# Fitting an antibody to the helical face of a Dabb protein

A surface that mixes charged and greasy side chains poses an awkward problem: a binder has to cover the hydrocarbon without stranding the charges away from water. The helical face of this Dabb family protein, from an Actinomycetota bacterium, is such a surface, with glutamate, aspartate, lysine and arginine set among valine, alanine and proline.

Target sequence: MIHHVVLFSWKSPMSAEDVAAVGRALDGMVAGMPYVRSYHHGIDAGLKESGNADYGIVATFDNADDWRKYDTDEVHNKVRAEVIAPIVGARTVIQFSS

Starting antibody Fv: VH: QVQLVQSGGEVKKPGASVKVSCKASGYDLGLRNYSWVRQAPGQGLEWMGWIHASSGETNYEQKFQGRVTMTTDTSTGTAYMELRSLTSDDTAVYYCARYVIELGPSGPLTFTLVWGQGTTVTVSS VL: DIQLTQSPDSLAVSLGERATINCKSSQSLLDDWLNLHLLAWYQQKPGQPPKLLIYWADKRESGVPDRFSGSGSGTDFTLTISSLQAEDVAVYYCQQSVDVPYTFGGGTKVDIK

Folding the sequences together gives this model.
């Protein structure tokens, strides 16, 4: 199983409305992707006072081929290019097996 | 279908300012990230700048820096571009553009780059 | 700033024949994060706003006829109209979105011969 984890920090503070719009775009994207086993995302829970990223995505795939379908999906790349890229300041990503 | 509706054409004297509005007519899921592009008579397209409505961050082409202000009003879904200290070289059609992001009833997320109809600004003495 | 040079400035092509438009960038348009070439092609007819034809160098926008195709990588890009139609008479522009300012090419006017 492949775990795909992405952490974002925004360029500037985001309103709750604008963060919710990011979440809706991700939900709409994933609705068309039956090969995604699980997909979770949200704002930092605030459990530490500082040092955390602002937003996280945790997704799982049966195998690397399914992850590549996700990575190359045209809607996924439009969300990255048109929704995420304009507002992200820093991004960290990992894919690991378990 | 969301459309971008721009304010009407304007005639201005040199030294004046113009403020063009761009309103989304409908609902979509998108962040309100607007680009402004102009086109002088018989000339090509010229990128002026963009604004991220969510952060208020702007980025202006260098030749407009100091003369242009781009803003948004989130309560009305309207973007604005104000150009100050007008000269005859600013005579152009001014366009706004952004992506409209929609979720259909059956689920596919769609992206459409939508342009406003254009606003003609004429600067003459 | 990234400069885009289009060629030719104008082009006359017989109905049903192939039209080829080139766009050359002063630097690579590959975005490392997206792993995509951030080049778009627009069609503009008199009195109308531009219409997006191609994005990411080679992806056709929804509703754009199959006769339009984009190709290229790095710094060299091409818009091809495989069989020119009367409604294709327009000015065509390339635009990059790698770095601000998001510059346009100078345009290529396409006419029927």
């Amino acid at each position: 199983m492949i775990h795909h984890v992405v952490l974002f920090s925004w360029k500037s503070p985001m309103s709750a409305e604008d963060v919710a719009a990011v979440g809706r775009a991700l939900d709409g994207m994933v609705a068309g992707m039956p090969y995604v086993r699980s997909y979770h995302h949200g704002i930092d829970a605030g459990l530490k006072e500082s040092g955390n990223a602002d937003y996280g995505i945790v997704a799982t795939f049966d195998n690397a081929d399914d992850w590549r379908k996700y990575d190359t999906d045209e809607v996924h790349n439009k969300v990255r290019a048109e929704v995420i890229a304009p507002i992200v300041g820093a991004r960290t990503v990992i894919q690991f097996s378990s | 279908q969301v459309q971008l509706v721009q304010s009407g054409g304007e005639v201005k004297k040199p030294g004046a300012s113009v403020k063009v509005s761009c309103k989304a007519s409908g609902y979509d899921l998108g962040l309100r990230n607007y680009s402004w592009v102009r086109q002088a008579p018989g000339q090509g397209l010229e990128w002026m700048g963009w604004i991220h409505a969510s952060s208020g961050e702007t980025n202006y082409e260098q030749k407009f820096q100091g003369r242009v202000t781009m803003t948004t009003d989130t309560s009305t879904g309207t973007a604005y571009m104000e150009l100050r200290s007008l000269t005859s070289d600013d005579t152009a059609v001014y366009y706004c553009a952004r992506y409209v992001i929609e979720l259909g009833p059956s689920g596919p997320l769609t992206f459409t780059l939508v342009w406003g109809q254009g606003t003609t600004v004429t600067v003459s003495s | 700033d990234i400069q885009l040079t289009q060629s030719p400035d104008s082009l006359a092509v017989s109905l049903g024949e192939r039209a080829t438009i080139n766009c050359k960038s002063s630097q690579s348009l590959l975005d490392d994060w997206l792993n995509l070439h951030l080049l778009a092609w627009y069609q503009q007819k008199p009195g109308q706003p531009p219409k997006l034809l191609i994005y990411w160098a080679d992806k056709r926008e929804s509703g754009v006829p199959d006769r339009f195709s984009g190709s290229g990588s790095g710094t060299d890009f091409t818009l091809t109209i495989s069989s020119l139609q009367a409604e294709d008479v327009a000015v065509y522009y390339c635009q990059q979105s790698v770095d601000v300012p998001y510059t346009f090419g100078g345009g290529t006017k396409v006419d029927i011969k």

All structures and binding effects here came from computational prediction, with no laboratory testing. H: and L: mark the antibody's heavy and light chains, each numbered sequentially, and unprefixed residues belong to the target. Each design was compared with the parent sequence, meaning the best one up to that point.

## 1. H:Leu31Phe and H:Tyr99Asp

Predicted binding was far weaker, and the pair was dropped. In CDR-H1, H:Leu31 had rested against Asp18, Val83 and Ile87, while H:Tyr99 in CDR-H3 lay against Glu82. The variant had no reliable placement on the target. Phenylalanine may have been too bulky, or aspartate may have repelled Glu82, but the two effects could not be separated.

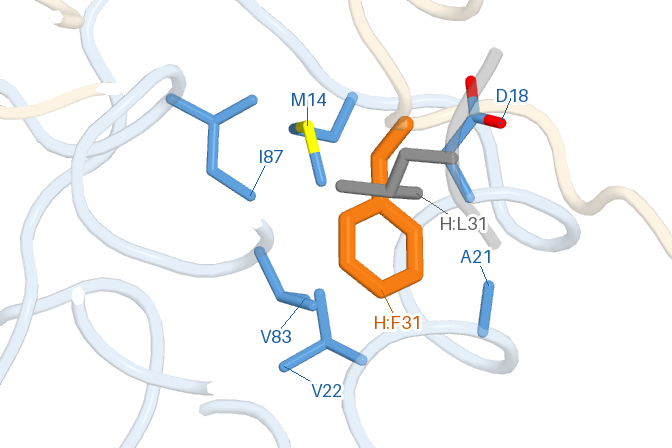
H:Leu31Phe laid onto the parent's pose near Asp18, Val83 and Ile87, with the old side chain gray, the new one orange and target residues blue. Here and below, any dashes link polar atoms that lie close in one sampled model; a bond that most other predictions lack is treated as absent in the text.

## 2. L:Val100Thr

This change was predicted to be neutral and was not kept. Neither residue made lasting contact from this CDR-L3 position, so trading a methyl group for a hydroxyl probably had little to disturb.

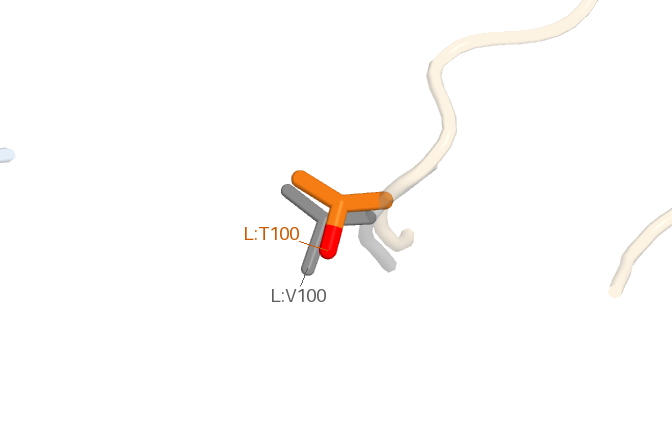
L:Val100Thr, with no target residue close enough to draw.

## 3. L:Leu34Arg

Arginine was expected to reduce affinity sharply, so leucine stayed. From CDR-L1, L:Leu34 had packed against Arg80 and Ala81, whereas the variant yielded no trustworthy complex. A likely cause was the replacement of a nonpolar contact with a positive charge beside Arg80.

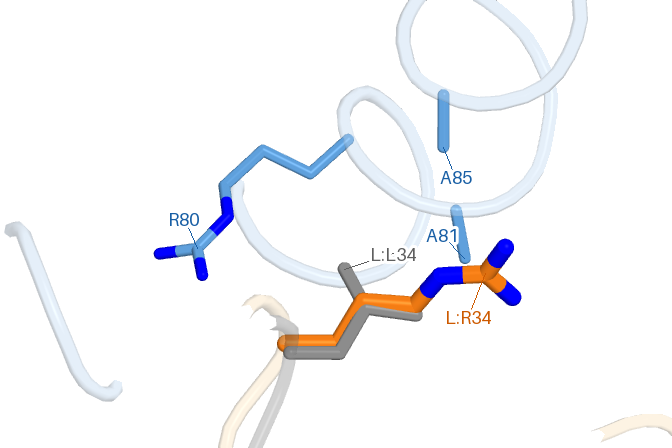
L:Leu34Arg beside Arg80, Ala81 and Ala85.

## 4. H:Phe111Tyr and L:Tyr55Lys

The design scored far below the parent sequence and was discarded. H:Phe111 in CDR-H3 had lain across Lys78, Val79 and Glu82. The framework residue L:Tyr55 had hydrogen-bonded to Glu74 and leaned on Lys78. With both replaced, no binding mode could be assigned with confidence. Burying a new hydroxyl or putting lysine next to Lys78 could each have been costly.

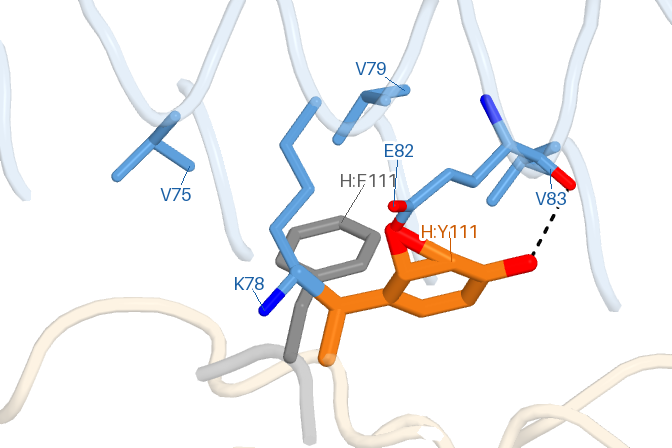
H:Phe111Tyr among Val75, Lys78, Val79, Glu82 and Val83.

## 5. H:Asn33Ile and H:Pro108Gly

Together these changes were computed to be favorable, and the design became the parent sequence. In CDR-H1, H:Asn33 had only grazed Glu82 and Pro86, but isoleucine packed against Pro86, a natural partner for an aliphatic side chain. In CDR-H3, H:Pro108 had made no consistent contact, and glycine just brushed Gly28.

Elsewhere, H:Leu31 reached Pro86, H:His52 hydrogen-bonded to Asp18 and L:Tyr55 hydrogen-bonded to Lys78, while the salt bridge from H:Glu57 to Lys11 was lost. Better packing, a more flexible loop or both may have produced the gain.

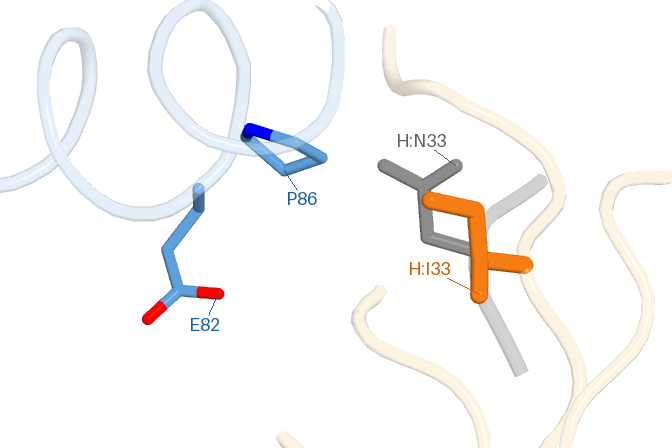
H:Asn33Ile next to Glu82 and Pro86.

## 6. H:Phe111Gln

Glutamine was predicted to be strongly deleterious and was rejected. The ring's packing on Lys78, Val79 and Glu82 gave way to an uncertain pose. Despite its charged residues, this patch probably presented mostly hydrocarbon, from valine and the stems of lysine and glutamate, which a polar amide would cover poorly.

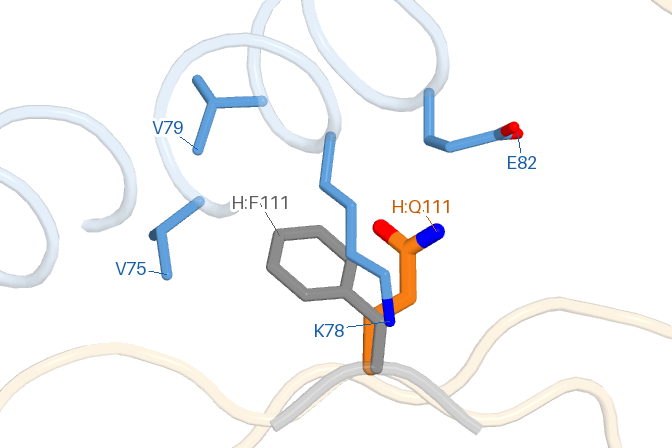
H:Phe111Gln facing Val75, Lys78, Val79 and Glu82.

## 7. H:Phe111Leu

Predicted binding was weaker, and phenylalanine was retained. Leucine still met Lys78 and Val79 but no longer packed on Glu82. The contact of H:Leu31 with Pro86 and the hydrogen bond from L:Tyr55 to Lys78 also disappeared. The loss was milder than with glutamine, suggesting that hydrophobicity did part of the job and the ring's breadth did the rest.

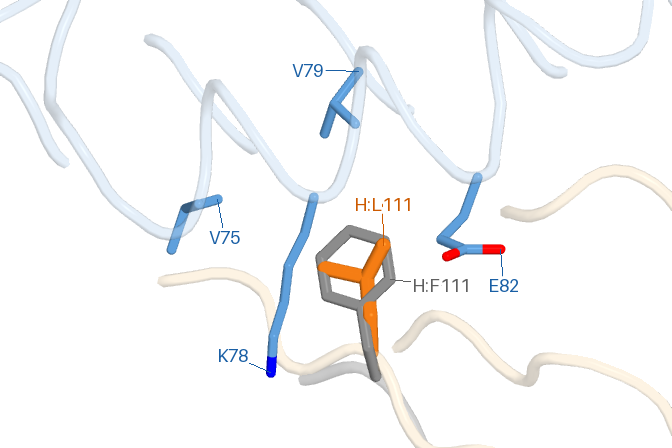
H:Phe111Leu with Val75, Lys78, Val79 and Glu82.

## 8. H:Arg32Lys and H:Glu57Asp

This pair scored level with the parent sequence and was not adopted. Lysine preserved the CDR-H1 salt bridge to Glu17. In CDR-H2, a glancing contact with Lys11 became an equally faint one with Ser12. Both changes conserved charge, which plausibly explained the unchanged result.

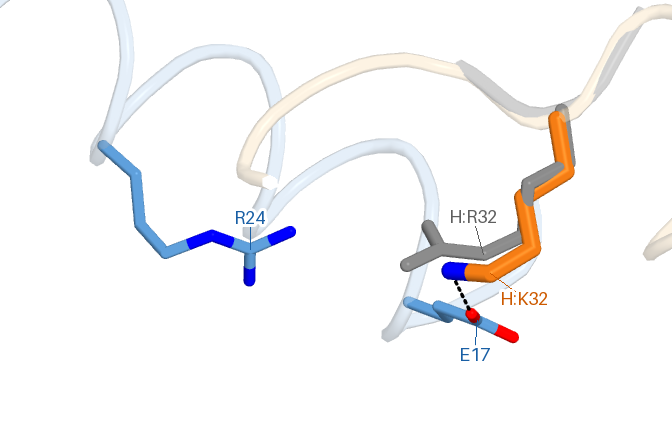
H:Arg32Lys near Glu17 and Arg24.

## 9. H:Glu57Asp and H:Phe111Leu

The combination was expected to reduce affinity greatly and was set aside. H:Asp57 exchanged the faint Lys11 contact for a hydrogen bond to Ser12. H:Leu111 packed on Lys78 and made a backbone hydrogen bond with it, but lost phenylalanine's packing on Val79 and Glu82. Also gone were H:Leu31 against Pro86, L:Trp56 against Ala81 and the L:Tyr55 hydrogen bond to Lys78.

The new hydrogen bonds apparently could not make up for the lost packing. Why this pair fared worse than leucine alone remained uncertain.

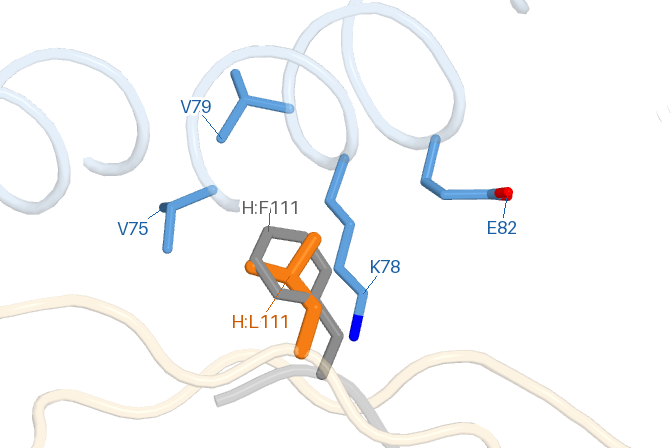
H:Phe111Leu in the paired design, alongside Val75, Lys78, Val79 and Glu82.

## 10. H:Tyr27Leu

Predicted binding was essentially unchanged, so tyrosine remained. Its hydrogen bond from CDR-H1 to Arg24 vanished, and leucine found no stable partner, while H:Glu57 regained its salt bridge with Lys11. Either the hydrogen bond was worth little or the two shifts cancelled.

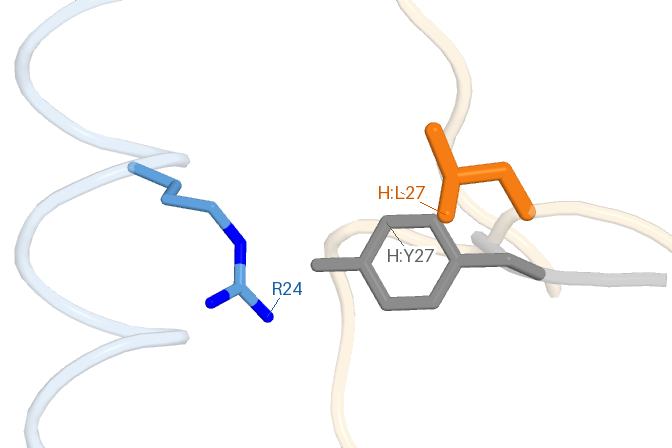
H:Tyr27Leu beside Arg24.

## 11. H:Leu113Gln

The change was computed to be neutral and was not carried forward. This CDR-H3 position had no persistent target contact before or after, which probably explained why glutamine was tolerated here but not at H:111.

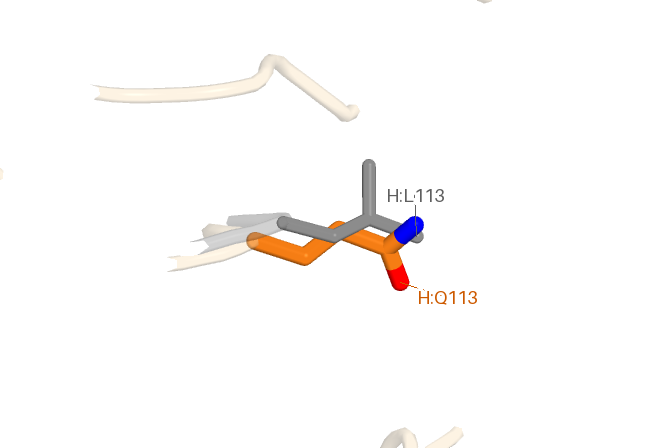
H:Leu113Gln, with no target residue within drawing range.

## 12. H:Ser54Ile and H:Tyr99Arg

These changes were computed to be highly unfavorable, and neither was kept. In CDR-H2, serine's hydrogen bond to Asp18 was replaced by isoleucine packing on Ser15, Glu17 and Asp18. H:Arg99 still lay against Glu82 and added a salt bridge to it, but H:Ile33 lost its hold on Pro86.

The new contacts looked attractive and did not readily explain so large a drop. One possibility was that shielding charged groups from water cost more than the salt bridge returned.

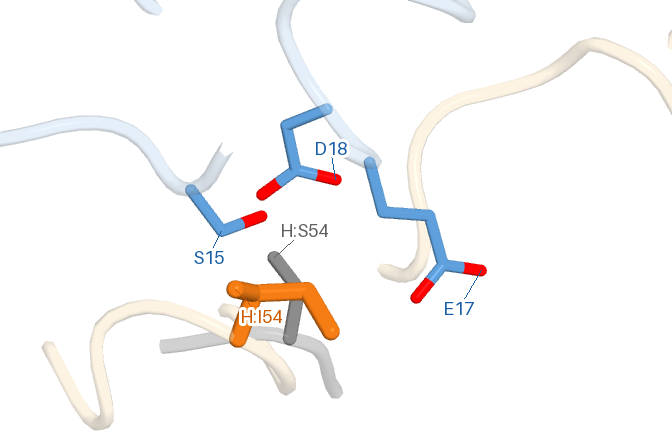
H:Ser54Ile against Ser15, Glu17 and Asp18.

## 13. H:Tyr99Ile

Isoleucine was expected to enhance affinity, and this design became the parent sequence. It packed on Glu82 just as tyrosine had, so the contacts alone did not account for the gain. A compact, nonpolar side chain may have fitted better against the glutamate's stem. That would agree with the poor predictions for aspartate and arginine here, although each had come with another change.

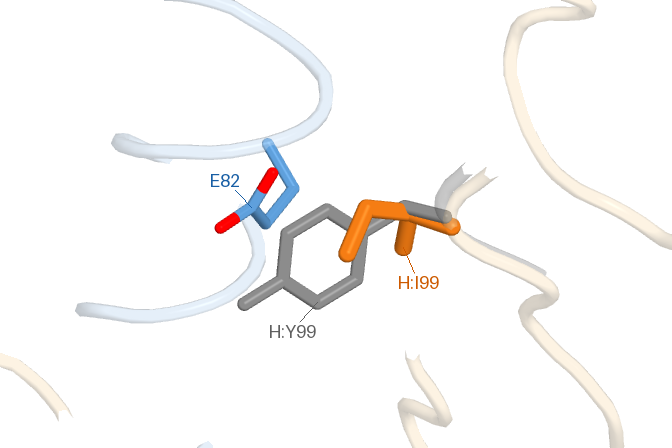
H:Tyr99Ile next to Glu82.

## 14. H:Leu31Asn and L:Trp56Asn

The design scored well below the parent sequence, a large loss, and was abandoned. H:Leu31 had covered Asp18, Val83 and Pro86, whereas asparagine offered a hydrogen bond to the Glu82 backbone. In CDR-L2, L:Trp56 had spanned Asn77, Lys78 and Ala81, and its replacement made no dependable contact. L:Leu36 came to rest on Asn77, but H:His52 lost its hydrogen bond to Asp18. Removing nonpolar surface probably caused the drop, though each change's share was unknown.

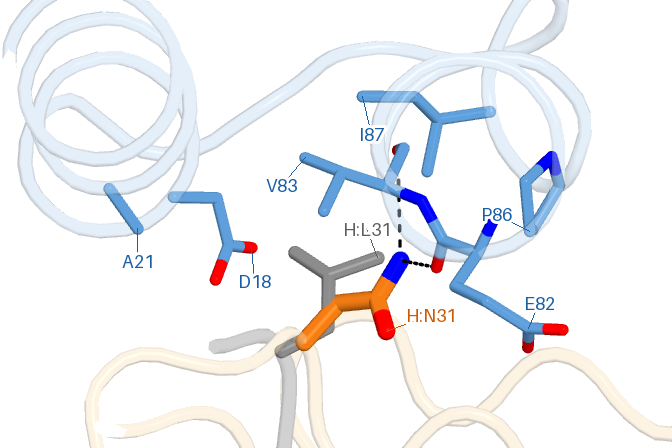
H:Leu31Asn among Asp18, Glu82, Val83, Pro86 and Ile87.

## 15. H:His52Arg and H:Ser54Tyr

Predicted binding was stronger, and both CDR-H2 changes were kept. Histidine and serine had each hydrogen-bonded to Asp18. Now H:Arg52 formed a salt bridge with Asp18 and packed against it and Ile87, while H:Tyr54 lay on Glu17. Arginine may have suited this spot by offering both a charged tip and a hydrocarbon stem, but neither change was tested alone.

H:Leu31 also regained Ile87, and H:Leu29 added a backbone hydrogen bond to Arg24. Against that, H:Arg32 lost its salt bridge to Glu17 and sat near the like charge of Arg24.

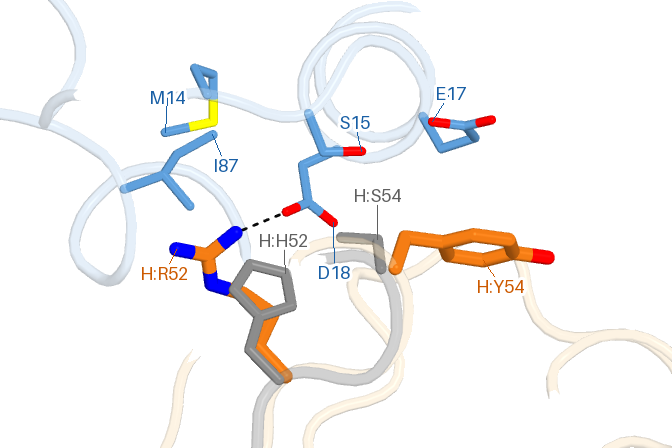
H:His52Arg and H:Ser54Tyr near Met14, Ser15, Glu17, Asp18 and Ile87.

## What this target wants from a binder

Design 15 was the best overall, carrying H:Asn33Ile, H:His52Arg, H:Ser54Tyr, H:Tyr99Ile and H:Pro108Gly. Its predicted binding was far stronger than that of the starting antibody, and its interface was modelled with confidence.

Final sequence: VH: QVQLVQSGGEVKKPGASVKVSCKASGYDLGLRIYSWVRQAPGQGLEWMGWIRAYSGETNYEQKFQGRVTMTTDTSTGTAYMELRSLTSDDTAVYYCARIVIELGPSGGLTFTLVWGQGTTVTVSS VL: DIQLTQSPDSLAVSLGERATINCKSSQSLLDDWLNLHLLAWYQQKPGQPPKLLIYWADKRESGVPDRFSGSGSGTDFTLTISSLQAEDVAVYYCQQSVDVPYTFGGGTKVDIK

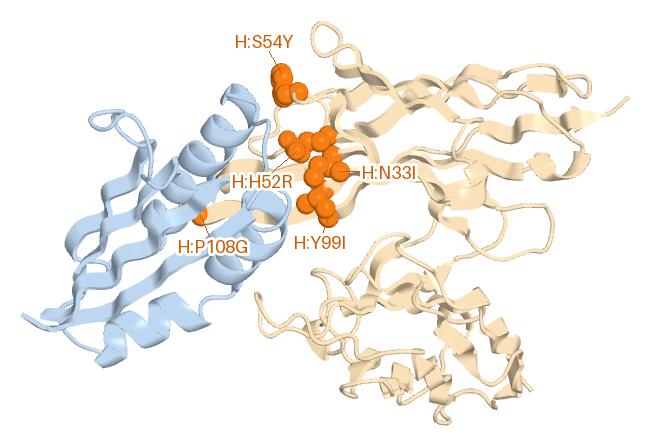
The whole final complex, with the target pale blue, the binder pale orange and side chains that differ from the start as orange spheres.

The predictions favored nonpolar coverage of the helices, including the stems of their charged residues. Single changes gave the firmest evidence: phenylalanine at H:111 over Lys78, Val79 and Glu82, isoleucine at H:99 against Glu82, and leucine rather than arginine at L:34 beside Arg80.

Paired changes supported leucine at H:31 and isoleucine at H:33 around Pro86, glycine at H:108, and the aromatic residues L:Tyr55 and L:Trp56 around Lys78. At the acidic Glu17 and Asp18 patch, they favored arginine at H:52 together with tyrosine at H:54. H:Leu29, H:Leu109 and L:Trp33 also packed in the final interface but were never varied.

The predictions argued against shrinking the H:111 ring, putting like charges together, and giving up nonpolar packing for an isolated hydrogen bond or salt bridge.